Changing a nanobody against a bacterial DUF370 domain-containing protein

The starting design is a 119-residue nanobody whose binding loops sit across helices and strands of the target, a bacterial DUF370 domain-containing protein. Every structure and outcome here is computed, and nothing is measured by experiment.

Target sequence: MPAPAVLNVGFYNFVMTDKIVALCSSESAPMRRLVQNLRKEGAVIDATQGRRTKSIIFTSGSQIVLSAISQETLAKRLAAQDGGIGPSTVELEAAEDEMEADEE

Starting nanobody: EVQLLESGGGLVQPGGSLRLSCAASGRTSNILAMAWFRQAPGKERELVSEIIIGGNIFYADSVKGRFTISRDNSKNTLYLQMNSLKPEDTAVYYCNALIYIDSDHYEYWGQGTLVTVSS

Numbering runs sequentially along each chain, without an antibody scheme. Residues belong to the binder unless marked as the target's.

In CDR1, L32 rests on target F58. In CDR2, I52 and I53 cover target V21, L34, L38 and F58, while E50 forms a salt bridge with target R33 and N56 hydrogen-bonds to the backbone of target S62. In CDR3, L98 lies against target P30 and M31, and Y100 and H105 follow target A22 to S28. This design is the first lead.

1. Is the nanobody a worse binder after changing I to L at position 52, G to S at 54, N to R at 56 and L to P at 98? Yes, it is predicted to bind far worse. The lead uses I52, N56 and L98 to hold target L34, L38, S62, P30 and M31, whereas the variant has no reliable placement. Proline may distort CDR3, but no single change can be blamed. The starting design stays.

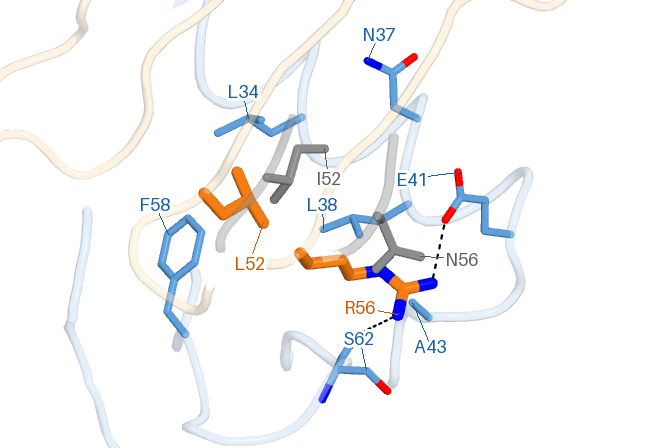
N to R at position 56 and I to L at 52 are shown near target L34, L38 and S62, with old side chains gray, new ones orange and target residues blue. Each close-up shows one of several predicted models, with close polar atoms joined by dashes; the text goes by what most predictions agree on, which may be fewer bonds.

2. What's the verdict on S to L at position 103? Favourable: predicted binding improves. In CDR3, serine only grazes target Q71. Leucine nestles against target L23, Q71, E72 and A75, and its backbone hydrogen-bonds to that of target S25. The added nonpolar contact probably outweighs the loss of E50's salt bridge. This variant becomes the current lead.

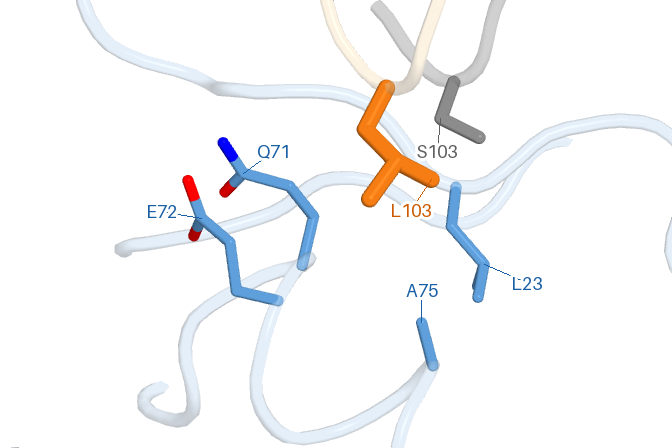
S to L at position 103 is shown with target L23, Q71, E72 and A75.

3. Is Y to H at position 100 bad news for binding? No, the prediction is neither good nor bad. Histidine keeps tyrosine's contacts with target A22 and C24 and the hydrogen bond to the backbone of target L23, though it no longer packs against that residue. H105 also slips off target C24. A smaller ring seems adequate along this strand, and the lead is unchanged.

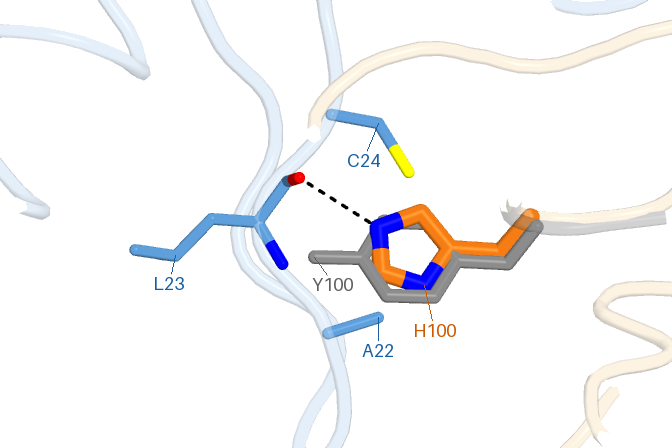
Y to H at position 100 is shown with target A22, L23 and C24.

4. Does changing I to L at position 53 and Y to W at 100 damage the interface? No, it is predicted to benefit binding. Leucine touches target V21 and F58, as isoleucine does. Tryptophan gives up tyrosine's hold on target L23 but reaches target V21. E50 gains a hydrogen bond to target N37, and H105 gains one to the backbone of target S25. The credit cannot be divided, and both changes enter the current lead.

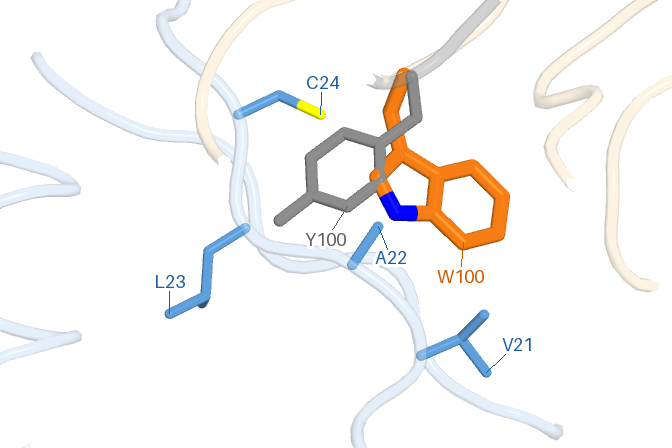
Y to W at position 100 is shown with target V21, A22, L23 and C24.

5. Does the variant with L to G at position 32, I to V at 52, L to I at 53 and D to E at 102 weaken or strengthen the association? It weakens it greatly in the prediction. Positions 32 and 53 both lose target F58, and V52 trades target L38 for F58. E102 loses aspartate's faint touch on target L23, and the whole binder shifts. Trimming side chains over a hydrophobic patch may be the cost, though none is tested alone. The lead stands.

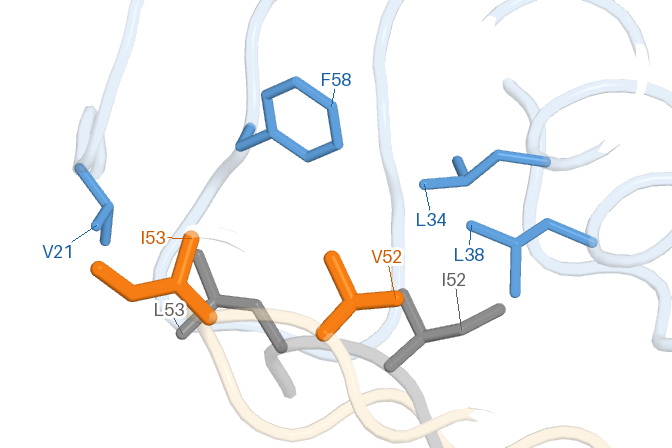
I to V at position 52 and L to I at 53 are shown with target V21, L34, L38 and F58.

6. How does the variant with A to L at position 33 compare with the current lead in affinity? Its predicted affinity falls short. This CDR1 leucine presses on target L34, which alanine hardly reaches, and E50 regains its salt bridge. However, W100 loses target V21, and L103 loses target Q71 and E72. In this setting the extra bulk may unsettle CDR3, so the change is set aside.

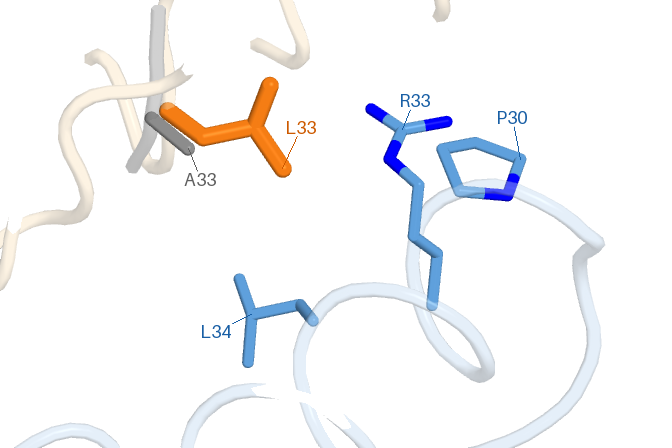
A to L at position 33 is shown with target P30, R33 and L34.

7. Is the nanobody a worse binder after W to Y at position 100 and H to E at 105? Yes, predicted binding is far worse, with no dependable bound arrangement. In the lead, H105 hydrogen-bonds to target S25 and S28 and lies against target M31. Tyrosine has already served at position 100, so suspicion falls on glutamate, which lacks the ring and brings negative charge near target E27. Neither change is kept.

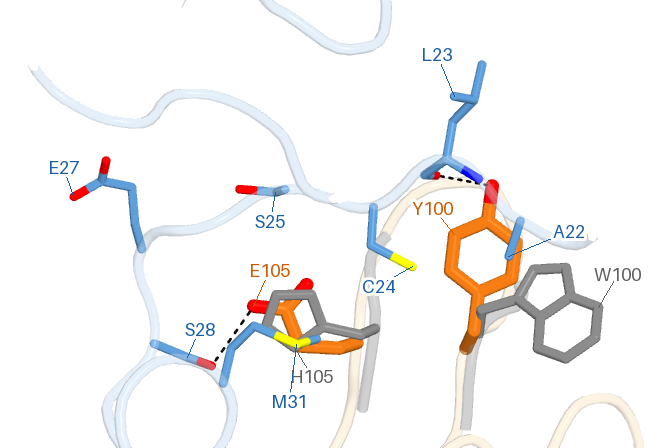
H to E at position 105 and W to Y at 100 are shown with target A22 to S25, E27, S28 and M31.

8. What's the verdict on N to Y at position 30, A to L at 33, N to Y at 56 and W to Y at 100? Favourable, with stronger predicted binding. Y30 reaches target V21, where asparagine has no lasting contact. Y56 keeps asparagine's backbone hydrogen bond and contact with target L38, and spreads onto target E41, A43 and S62. L33 meets target L34, Y100 recovers its bond to target L23, and E50's salt bridge returns. All four enter the current lead, including the L33 that is unhelpful alone, so gains belong to the combination.

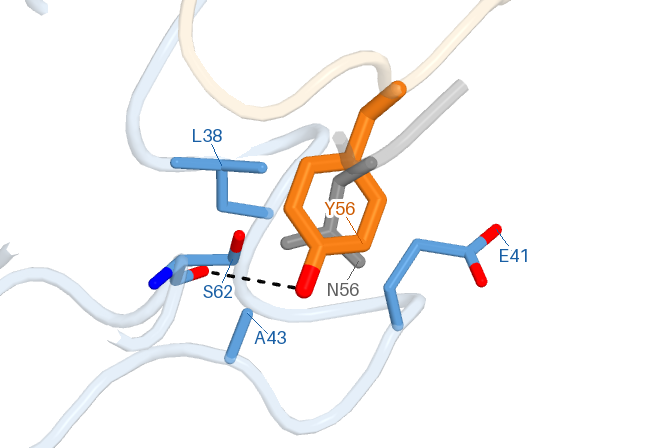
N to Y at position 56 is shown with target L38, E41, A43 and S62.

9. Is it bad news to change A to N at position 35, Y to E at 56, F to Y at 58 and Y to F at 100? Yes, the prediction is very bad news, and the variant finds no convincing position. The lead's Y56 and Y100 both hydrogen-bond to the target backbone, which neither replacement side chain can donate to. E56 might also repel target E41. These are guesses about a combined change, and the lead stays.

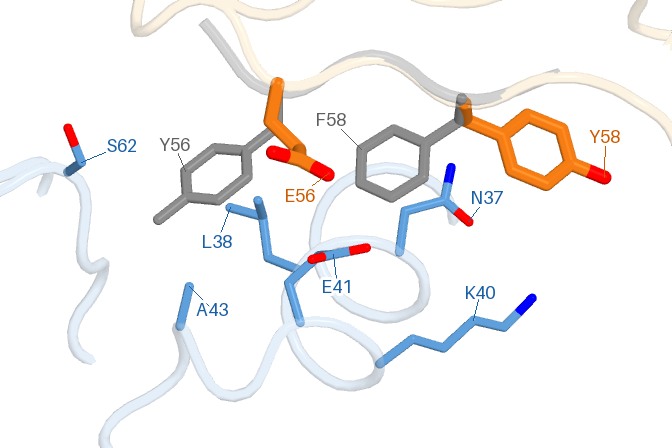
Y to E at position 56 and F to Y at 58 are shown near target N37, L38, E41 and S62, with the variant laid onto the earlier design's pose.

10. Does changing F to Y at position 58, I to G at 101, D to S at 104 and H to Y at 105 damage the interface? Yes, binding is expected to suffer badly. S104 loses aspartate's hydrogen bond to target S25. Y105 keeps target S28 and M31 and adds P30, but abandons target C24 to S26. Y58 loses target E41, and neither residue at 101 makes steady contact. A looser grip around target S25 is a plausible cause. The lead holds.

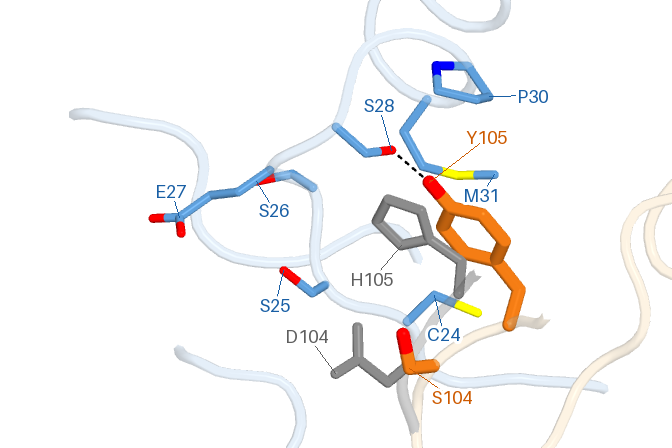
H to Y at position 105 and D to S at 104 are shown with target C24 to S28, P30 and M31.

11. Does Y to F at position 56 weaken or strengthen the association? It sharply weakens the predicted association. Phenylalanine covers the same target L38, E41, A43 and S62, but the hydrogen bond to the backbone of target S62 disappears. L103 also loses its bond to target S25. Only a hydroxyl is removed, which suggests that this polar anchor helps seat the binder. Y56 stays.

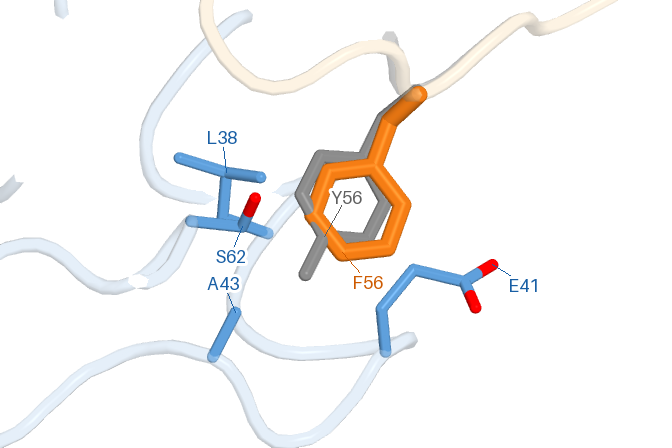
Y to F at position 56 is shown with target L38, E41, A43 and S62.

12. How does the variant with L to F at position 98 compare with the current lead in affinity? It is predicted to fall far short. Leucine fits against target P30 and M31 at the start of a helix, while the phenylalanine variant cannot be placed with confidence. No new contacts are available to explain this, but a rigid ring may simply not fit. L98 remains.

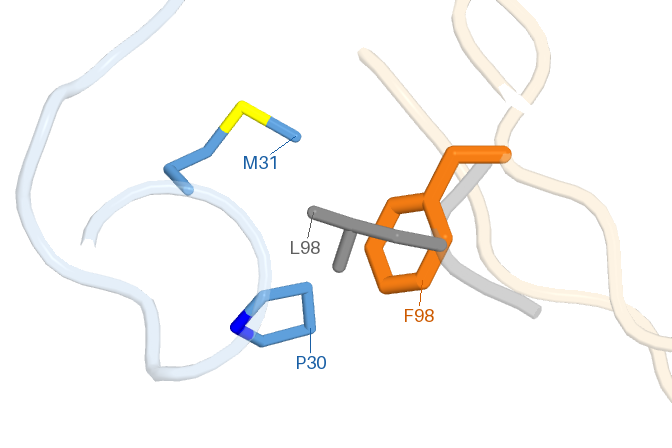
L to F at position 98 is shown with target P30 and M31.

13. Is the nanobody a worse binder after G to R at position 55? No, it is predicted to bind better. Glycine makes no stable contact, whereas arginine reaches from CDR2 to hydrogen-bond with the backbone of target G61 and lie along target S62. Y30, I52 and L53 gain contacts too. A long hydrogen-bond donor appears to suit this target loop, and the variant becomes the current lead.

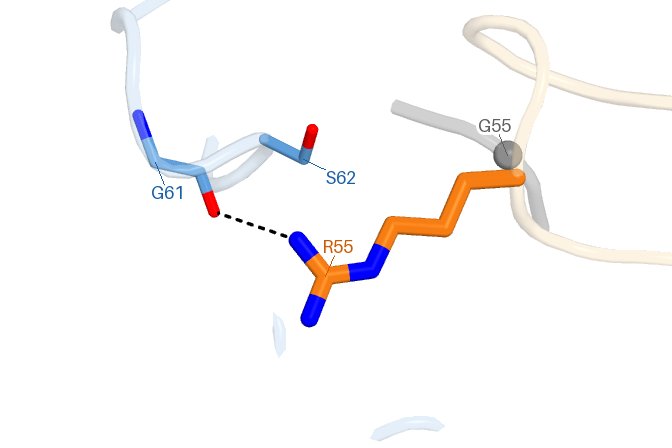
G to R at position 55 is shown with target G61 and S62.

14. What's the verdict on L to M at position 53, L to T at 103, D to Q at 104 and E to Y at 107? Unfavourable, with much weaker predicted binding. M53 adds target I64, and Y107 adds a hydrogen bond to target S28. But T103 exchanges leucine's contacts with target L23, S25, E72 and A75 for a backbone hydrogen bond to target Q71, and Q104 lets go of target S25. The CDR3 losses probably outweigh the gains, and the lead is retained.

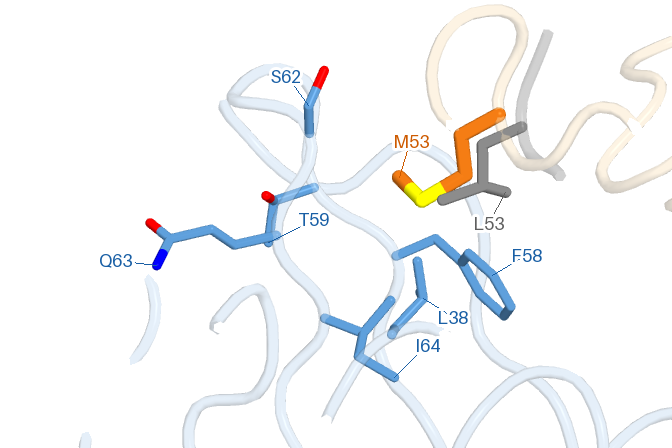
L to M at position 53 is shown with target L38, F58, S62 and I64.

15. Is D to S at position 104 bad news for binding? Yes, the prediction is bad news. Aspartate hydrogen-bonds to target S25, while the shorter serine makes no lasting contact. Neighbouring L103 and H105 also lose their bonds to the backbone of target S25, so the carboxylate may steady this whole stretch. D104 stays.

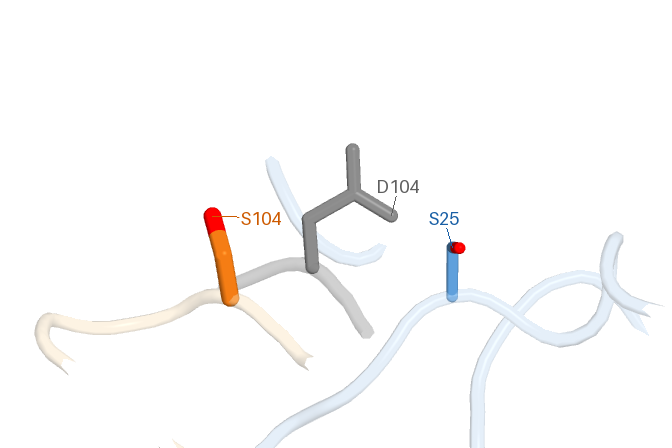
D to S at position 104 is shown with target S25.

16. Does D to E at position 104 damage the interface? No, binding is expected to hold about level. Glutamate keeps the hydrogen bond to target S25 and adds one to target Q71, but comes close to the like charge of target E72. The two effects may cancel, and the lead keeps aspartate.

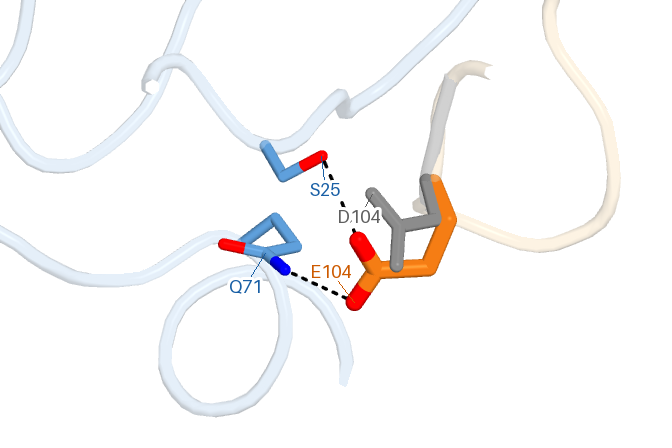
D to E at position 104 is shown with target S25 and Q71.

The best design overall is variant 13, predicted to bind far better than the start and with a confidently modelled interface. It carries forward Y30, L33, L53, R55, Y56 and L103.

Final nanobody: EVQLLESGGGLVQPGGSLRLSCAASGRTSYILLMAWFRQAPGKERELVSEIILGRYIFYADSVKGRFTISRDNSKNTLYLQMNSLKPEDTAVYYCNALIYIDLDHYEYWGQGTLVTVSS

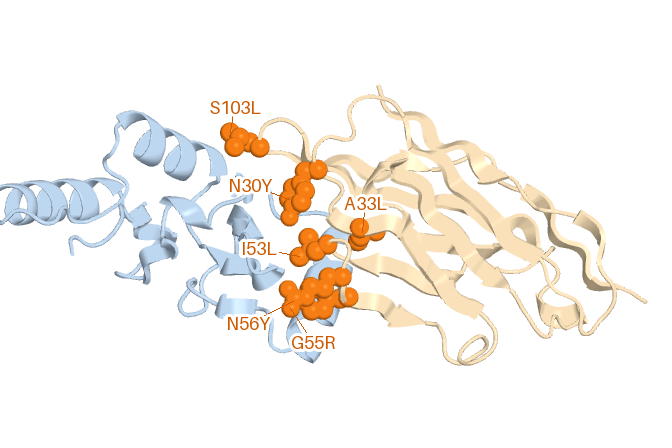
The whole final complex shows the target in pale blue, the binder in pale orange and side chains that differ from the start as orange spheres.

For this target, the predictions favor nonpolar packing secured by hydrogen bonds, often to its backbone. In CDR2, they favor arginine at 55 for target G61 and tyrosine at 56 for target S62. In CDR3, they favor leucine at 98 against target P30 and M31, leucine at 103 against target L23, E72 and A75, and an acidic side chain at 104 for target S25. Position 100 accepts tyrosine, histidine or, in combination, tryptophan.

Less directly, they favor keeping H105 beside target S25 and S28, and Y30, L32, I52 and L53 over the hydrophobic surface of target V21, L34, L38 and F58. They argue against phenylalanine at 56 or 98, serine at 104, and adding bulk at 33 on its own.